The target is dephospho-CoA kinase from Carboxylicivirga, the enzyme that catalyses the last step of coenzyme A synthesis. The site is mostly helical, with some strand and loop, and mixes hydrophobic and charged side chains.

Target sequence: MSVGLTGGIGSGKTTVSKLIRILGYPVYEADVEAKKIISEDQSVKAKIINLLGEEAYDGTKYNRLFVAQKVFNDKALLQGLNDIVHPAVAKHFKDWKESHSNSEYVFQEAAILFENGSYLKFDKTILITSPEAIRVKRVMKRDNLSHKEVMARINNQWSDDKKMELADFSIQCDGYHLVIPQLLKVLKQL

Starting minibinder, 63 residues: MDEELLKALDKFFQELVDINDDDNDDDDDPDDDDWLPKLFAKHPGLREKVEEFKRVLMRLLRQ

Co-folded model of the target and the binder:
């Protein structure tokens, strides 16, 4: 069984995924693995260079600022980049699942699951929620960003209410409700 | 479910996450692939506490 684990920026989804790992379940961190693939996969690197130019990499390192600026106002380039990275991540996840075929449950943690429709490919989905004020404080501290910068990122994602219409389960990670009993209840229902 | 036990488990887990966050001051690398082995290498004695934590959680999951 494959389970999608998601939540908006600052929701606490990474904290929940750490708890799932302690319980012994495999977790594929899609955003982390995408970064590794972009940095380390020579076929992906060659395709990105062909699309964006050799400046996309500074030696062996991915030049995130150059790429962000290059695609910022160019939807075709952004789409072209996603068309390179998305299939590579999908194949890597498929192979990763097969290498964990002995586990009853495998999890993928991803920031974007409902917005791009990828939730449809999982047997179940878990949404991590938090009040906006708490999420804003967490992200401002973590990323050293202004309130305005954090709100811009939050506003680019679907609301928790909209995601809850599609999610199979939800867990409140708000500093008031205990996460552990909620996670245990969800796991019993899988 | 015993509320005092659940609060103690939550507190321990939060402390564990806080220790891990302090250890990863260089934030360019993701810390989540094998975060427990790295944590145990830096903090001897935590392994036994985390193993007990896991045993308690697995017992509660089976109830």
């Amino acid at each position: 069984m494959s389970v999608g684990l998601t939540g908006g920026i600052g929701s606490g989804k990474t904290t929940v995924s750490k708890l799932i790992r302690i319980l012994g379940y495999p977790v594929y961190e899609a955003d982390v693995e995408a970064k590794k693939i972009i940095s380390e996969d020579q076929s992906v690197k060659a395709k990105i260079i062909n699309l964006l130019g050799e400046e996309a990499y500074d030696g062996t390192k991915y030049n995130r600022l150059f790429v962000a600026q290059k695609v910022f106002n160019d939807k075709a380039l952004l789409q072209g980049l996603n068309d390179i990275v998305h299939p590579a991540v999908a194949k890597h996840f498929k192979d990763w699942k097969e290498s964990h075929s002995n586990s009853e449950y495998v999890f993928q943690e991803a920031a974007i699951l409902f917005e791009n429709g990828s939730y449809l490919k999982f047997d179940k989905t878990i949404l991590i929620t938090s009040p906006e004020a708490i999420r804003v404080k967490r992200v401002m501290k973590r990323d050293n960003l202004s309130h305005k910068e954090v709100m811009a990122r939050i506003n680019n994602q679907w609301s928790d209410d909209k995601k809850m219409e599609l999610a199979d389960f939800s867990i409140q990670c708000d500093g008031y409700h205990l996460v552990i009993p909620q996670l245990l209840k969800v796991l019993k229902q899988l | 479910m015993d509320e005092e036990l659940l609060k103690a488990l939550d507190k321990f887990f939060q402390e564990l996450v806080d220790i891990n966050d302090d250890d990863n001051d260089d934030d360019d690398d993701p810390d989540d692939d094998d975060w427990l082995p790295k944590l145990f290498a830096k903090h001897p004695g935590l392994r036994e506490k985390v193993e007990e934590f896991k045993r308690v959680l697995m017992r509660l999951l089976r109830q």

All structures and outcomes here are computed, not measured in an assay. Each mutant is built on the running best and compared with it, beginning with the starting design. Residues belong to the binder unless marked as the target's.

## Mutant 1: D10N, F53V, L60G

Does the binder attach better after D10N, F53V and L60G?

Result: No, it is predicted to attach far less well. In the starting design, D10 rests against target L178, F53 against target L19, I22 and I180, and L60 against target L184. The mutant cannot be placed reliably. Shrinking two hydrophobic side chains may be responsible, but no swap is isolated.

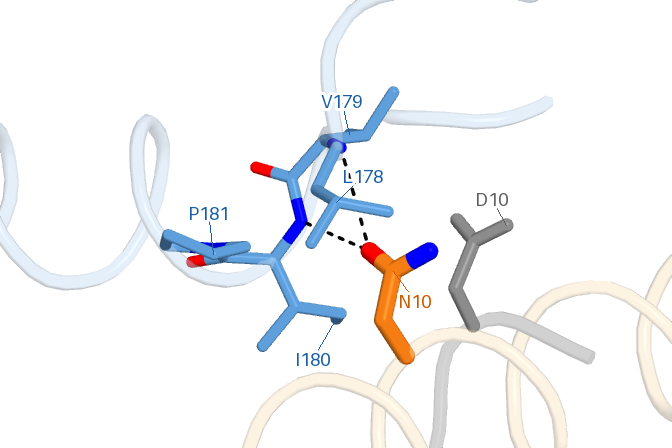
D10N beside target residues L178 to P181, with the old side chain gray, the new one orange and the target blue. Dashes in these pictures mark polar contacts in a single prediction; some don't hold up in repeat predictions, and the text doesn't count them.

## Mutant 2: D10A, Q63W

Should we expect D10A and Q63W to improve the binder?

Result: No, expect a large decline. Alanine removes the acidic group beside target L178, while tryptophan adds bulk where the binder's last residue makes a backbone hydrogen bond with target K188. No dependable pose emerges, so contacts cannot tell us which matters.

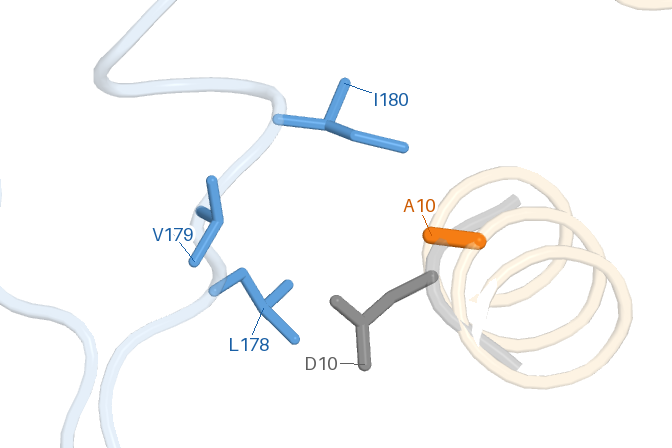
D10A, laid onto the earlier pose, near target L178, V179 and I180.

## Mutant 3: D32T, W35I, F53R

Is binding better after D32T, W35I and F53R?

Result: No, it is predicted to be far worse. W35 lies against target K18 and I22, and F53 covers a hydrophobic patch, but neither replacement keeps a steady contact. The binder shifts, and T32 meets target K18. Losing both aromatic side chains is the likely cause.

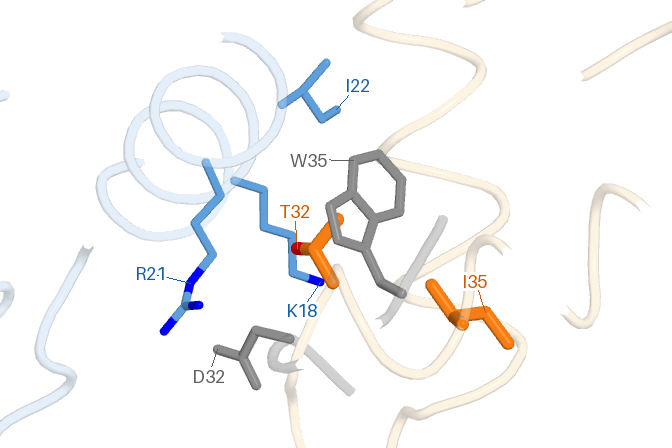
D32T and W35I near target K18, R21 and I22, with the old binder laid onto the new pose.

## Mutant 4: L57Q, L61M

Do L57Q and L61M compromise recognition of the target?

Result: Yes, modelled recognition is badly compromised. In helix 3, position 57 trades target I180 for L184, and position 61 leaves target L184 and L187 for Y25 as the pose shifts. Polar glutamine probably suits this greasy surface poorly, though methionine may contribute.

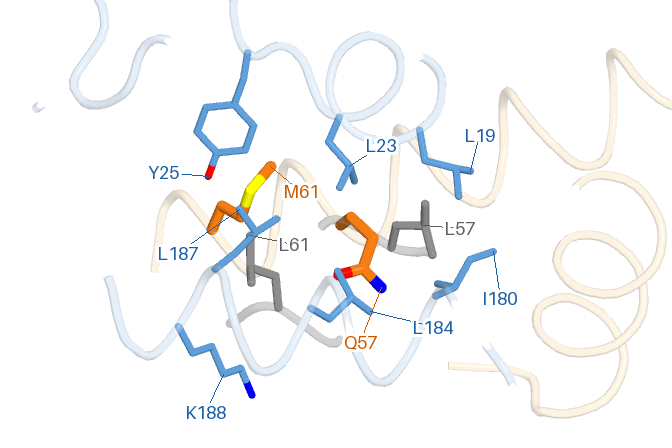
L57Q and L61M among target L23, Y25, I180, L184 and L187.

## Mutant 5: K7N, D31A, K54T

What is the effect of K7N, D31A and K54T on binding?

Result: Negative, in the prediction. K54 reaches target I22 and L23, whereas the shorter threonine reaches only the first. That may explain the decline, since N7 and A31 merely graze the target.

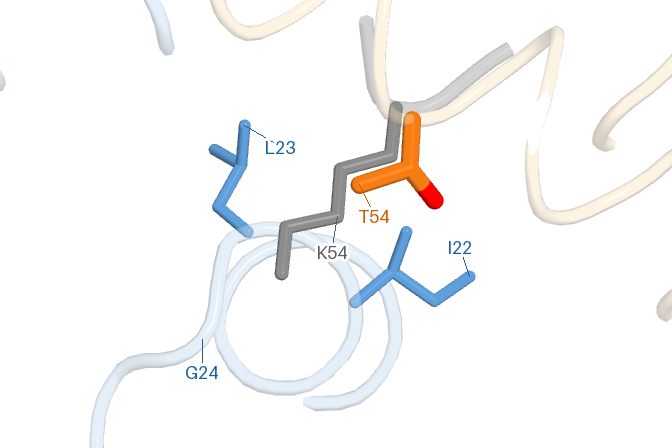
K54T beside target I22, L23 and G24.

## Mutant 6: V17Q, D33E

Is binding enhanced by V17Q and D33E?

Result: No, predicted binding is essentially unaltered. Q17 gains a hydrogen bond to target T15. Binder position 33, however, loses its backbone hydrogen bond with target R21 and puts a negative charge near the target's own E33. The effects may cancel, and the starting design remains the running best.

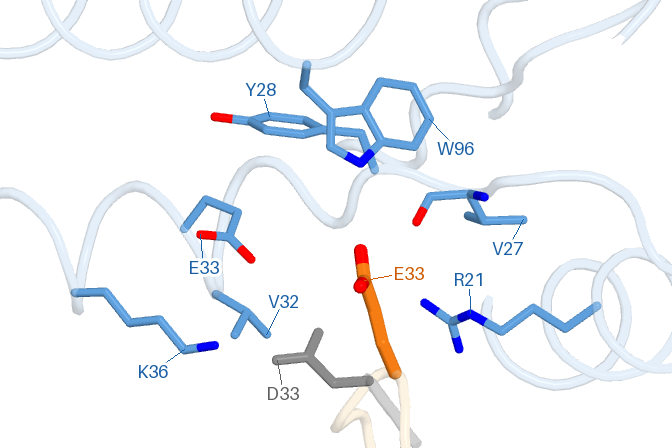
Binder swap D33E near target R21, V32, E33 and K36.

## Mutant 7: D32T, W35I

Does the binder attach better with D32T and W35I?

Result: No, computed attachment is far weaker, even with F53 intact. T32 replaces a charge repulsion with a hydrogen bond to target E29, which looks helpful. Suspicion therefore falls on I35, which loses the tryptophan's packing against target K18 and I22.

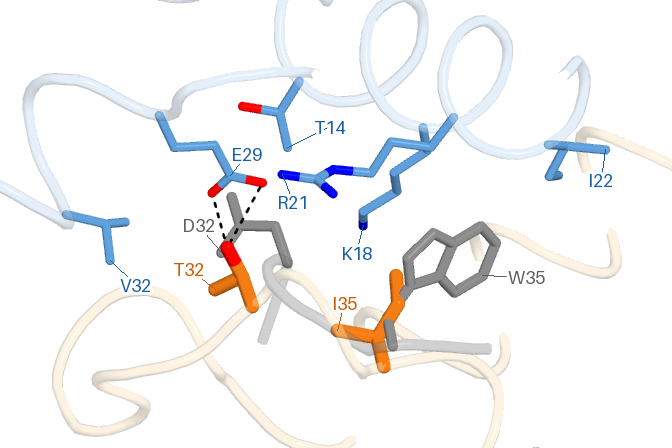
D32T and W35I near target K18, I22 and E29.

## Mutant 8: F13M, L60R

Should we expect improvement from F13M and L60R?

Result: No, expect a steep decline. M13 keeps the ring's contacts with target K18, L19 and I22 but loses target T15. R60 keeps the backbone hydrogen bond with target K188 but leaves target L184. Either loss of packing could be costly.

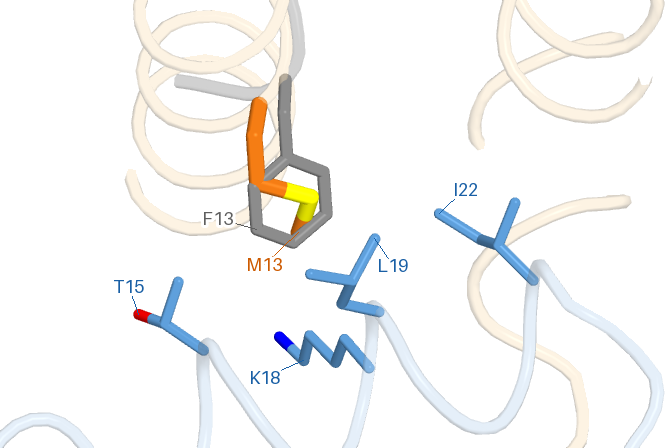
F13M against target T15, K18, L19 and I22.

## Mutant 9: D33R, L36I

Is binding better after D33R and L36I, or not?

Result: Better, yes, as modelled. R33 reaches from the loop to form a salt bridge with target E33 and lies against target R21 and K36, apparently outweighing the nearby positive charge. D29 and D31 also gain salt bridges, to target K35 and K36 respectively. I36 touches target I22 as leucine does, so arginine seems the likelier contributor. Both swaps enter the running best.

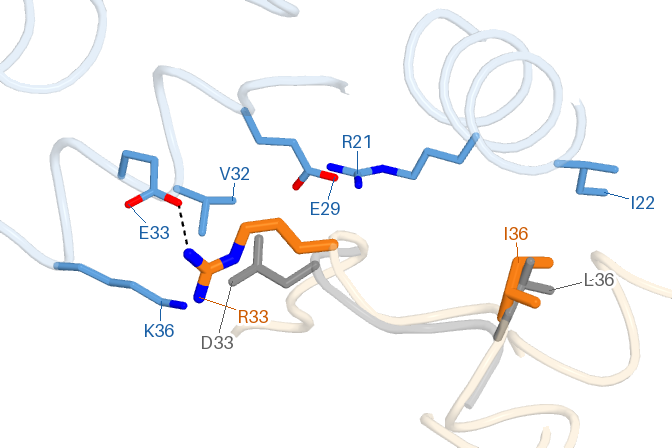
D33R and L36I near target R21, I22, E33 and K36.

## Mutant 10: Q14F, D31S

Do Q14F and D31S compromise recognition?

Result: No, predicted recognition improves. Q14 has no steady partner, but phenylalanine settles against target T15 and V179. S31 gives up the salt bridge to target K36 and turns repulsion from target E29 into a hydrogen bond. D10 also gains a hydrogen bond to the backbone of target I180. Either swap could help, and both are carried forward.

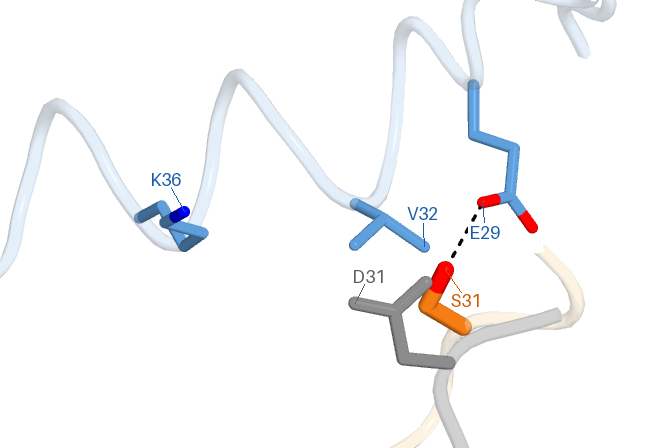
D31S beside target E29, V32 and K36.

## Mutant 11: L16P, I36V, L61Y

How do L16P, I36V and L61Y affect binding?

Result: The computed effect is strongly negative, and there is no trustworthy pose to inspect. Proline may disrupt helix 1, valine offers less surface to target I22, and tyrosine may fit poorly against target L184 and L187.

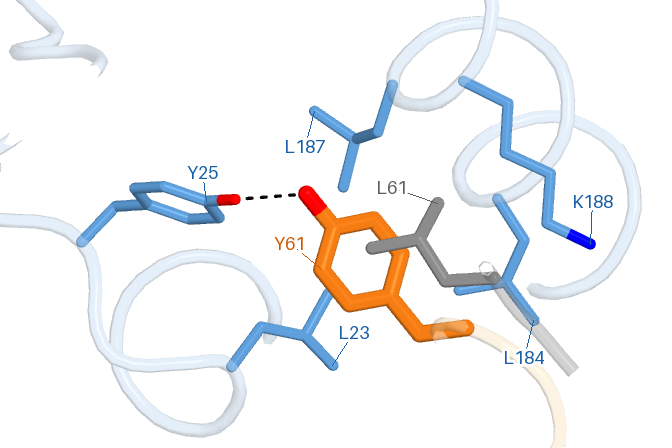
L61Y near target Y25, L184 and L187.

## Mutant 12: F13H, L16V, S31E

Do F13H, L16V and S31E enhance binding?

Result: No, predicted binding is greatly diminished. H13 hydrogen bonds to the backbone of target T15, but both it and V16 lose touch with target I22. E31 bonds to target T14 while approaching the acidic target residues E29 and E109. The new bonds apparently cannot offset lost packing and added repulsion.

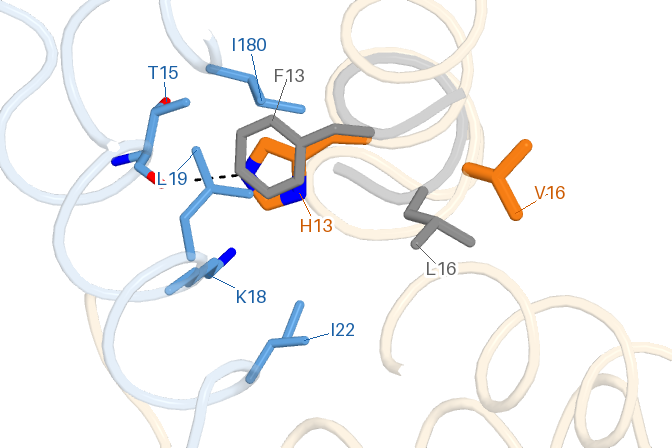
F13H and L16V near target T15, K18, L19 and I22.

## Mutant 13: D22K, D32T, I36L

Does the binder attach better after D22K, D32T and I36L?

Result: Yes, it is predicted to attach better. T32 gives up a salt bridge to target K18, but removes repulsion from target E29 and adds hydrogen bonds to target R21 and E29. D21 now pairs with target K18. K22 makes no steady contact, and the restored L36 still meets target I22. Threonine plausibly drives the gain, and all three swaps join the running best.

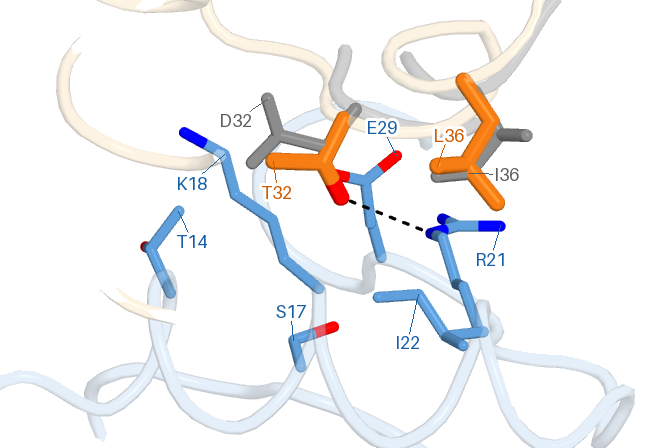
D32T and I36L near target K18, R21, I22 and E29.

## Mutant 14: L6Y, L9I, L61K

If we introduce L6Y, L9I and L61K, should the binder improve?

Result: No, expect a decline. Y6 and I9 add packing against target I180, while K61 bonds to target Y25 but leaves target L187. F53 also loses target L19, and K54 loses target L23. A looser helix 3 may outweigh the gains in helix 1.

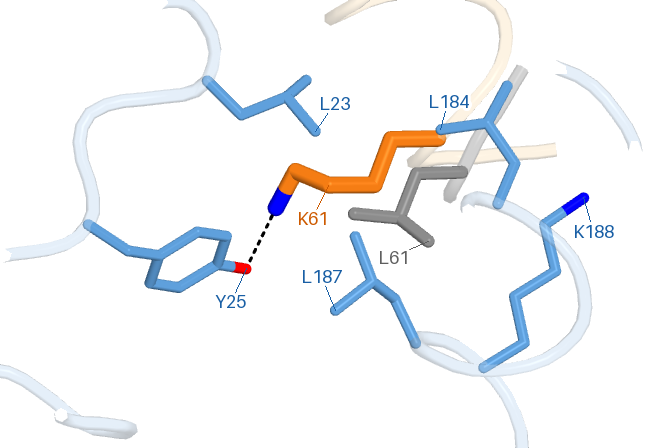
L61K beside target Y25, L184 and L187.

## Mutant 15: L36K, Q63Y

Is binding better with L36K and Q63Y?

Result: No, modelled binding is far worse. K36 loses the leucine's contact with target I22, and S31 and T32 shed contacts too. Position 63 only brushes target K188 either way, so replacing a hydrophobic contact with a charge at binder position 36 is the likelier problem.

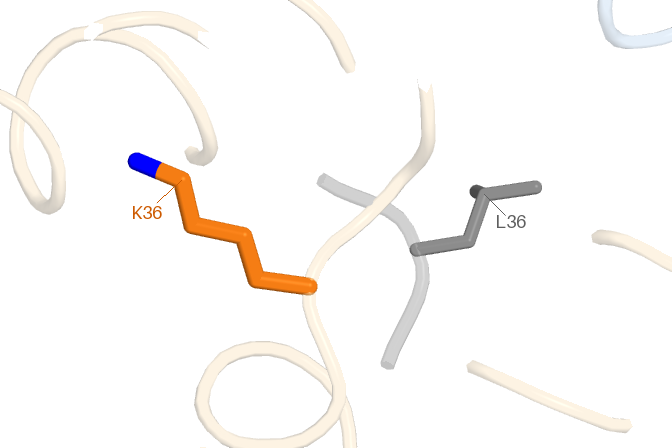
L36K, with the old binder laid onto the new pose.

## Mutant 16: N20V, R33Y, Q63D

Do N20V, R33Y and Q63D compromise recognition?

Result: Yes, predicted recognition suffers. Y33 packs broadly and hydrogen bonds to target E29 and E33, while D63 stays peripheral. But V20 cannot keep asparagine's hydrogen bond to target K18, D21 loses its salt bridge to that lysine, and S31 loses its bond to target E29. These polar losses may outweigh the tyrosine's contacts.

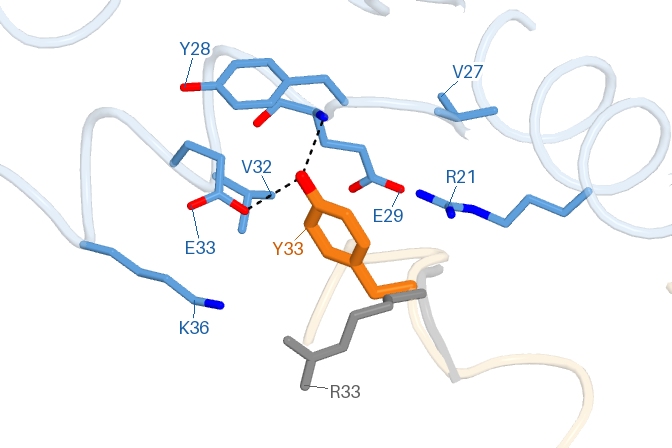
R33Y among target R21, E29, V32 and E33.

## Mutant 17: D10S, R33D

What effect do D10S and R33D have on binding?

Result: A negative one, by computation. D10 lies against target L178 and hydrogen bonds to the backbone of target V179 and I180. Serine loses those bonds, and F14 slips off target V179. D33 gains a salt bridge to target R21, which points toward S10 as the cause, although mutant 9 suggests that removing arginine could also hurt.

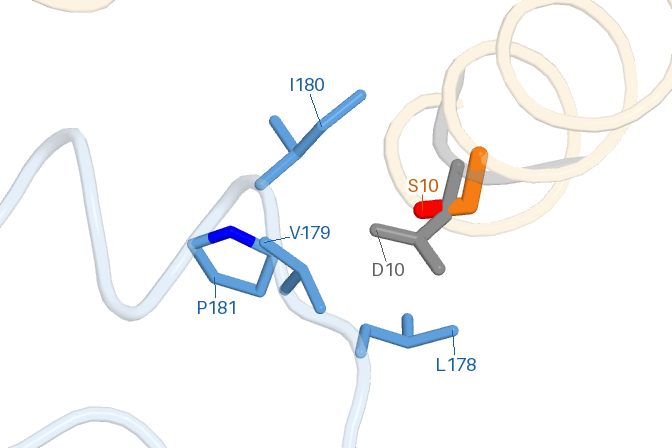
D10S beside target L178, V179, I180 and P181.

## Mutant 18: D10S, P30G, W35I

Is binding enhanced by D10S, P30G and W35I?

Result: No, it is expected to fall sharply. S10 again loses the bonds to the target backbone, and G30 only skims target V32. I35 still touches target K18 but loses both the hydrogen bond to its backbone and the contact with target I22. Every mutant containing W35I fares far worse, which implicates that swap without isolating it.

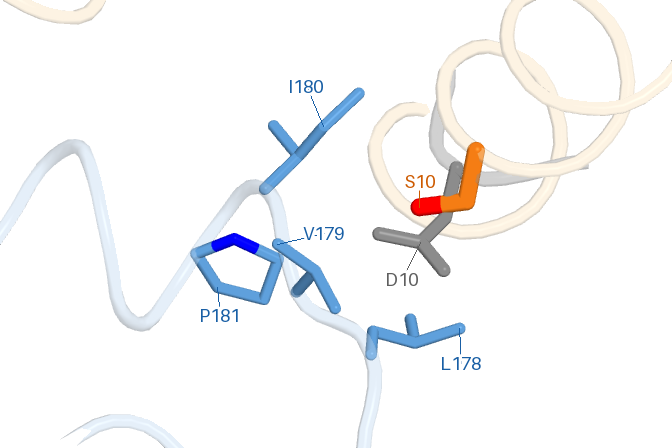
D10S near target residues L178 to P181.

## What this target wants

The best design overall is mutant 13, predicted to bind far better than the start. It carries Q14F, D22K, D31S, D32T and D33R, with position 36 back at leucine.

Final sequence: MDEELLKALDKFFFELVDINDKDNDDDDDPSTRDWLPKLFAKHPGLREKVEEFKRVLMRLLRQ

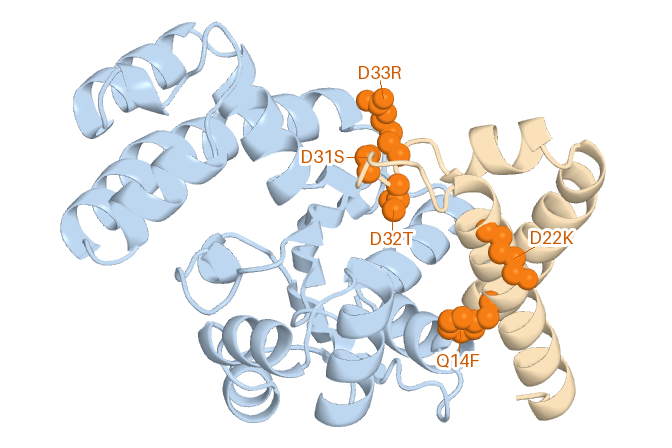
The final complex, with the target pale blue, the binder pale orange and side chains that differ from the start as orange spheres.

Because the swaps come in groups, preferences at single positions are inferences. The predictions favor aromatic side chains at binder positions 13, 35 and 53, gathered around target K18, L19 and I22, with F14 extending the cover to target T15 and V179. They favor leucine or isoleucine at 36, a long side chain at 54, and leucines at 57, 60 and 61 along target L23, I180, L184 and L187.

Around this hydrophobic core, they favor aspartate at 10 for the backbone of target V179 and I180, N20 and D21 for target K18, and small, neutral hydroxyl side chains at 31 and 32 beside target E29. Arginine fares well at 33, though the final contacts do not explain why.

The predictions argue against shrinking the core side chains or making them polar, placing proline in helix 1, and crowding target E29 with acids. An extra hydrogen bond seldom appears to repay lost hydrophobic packing.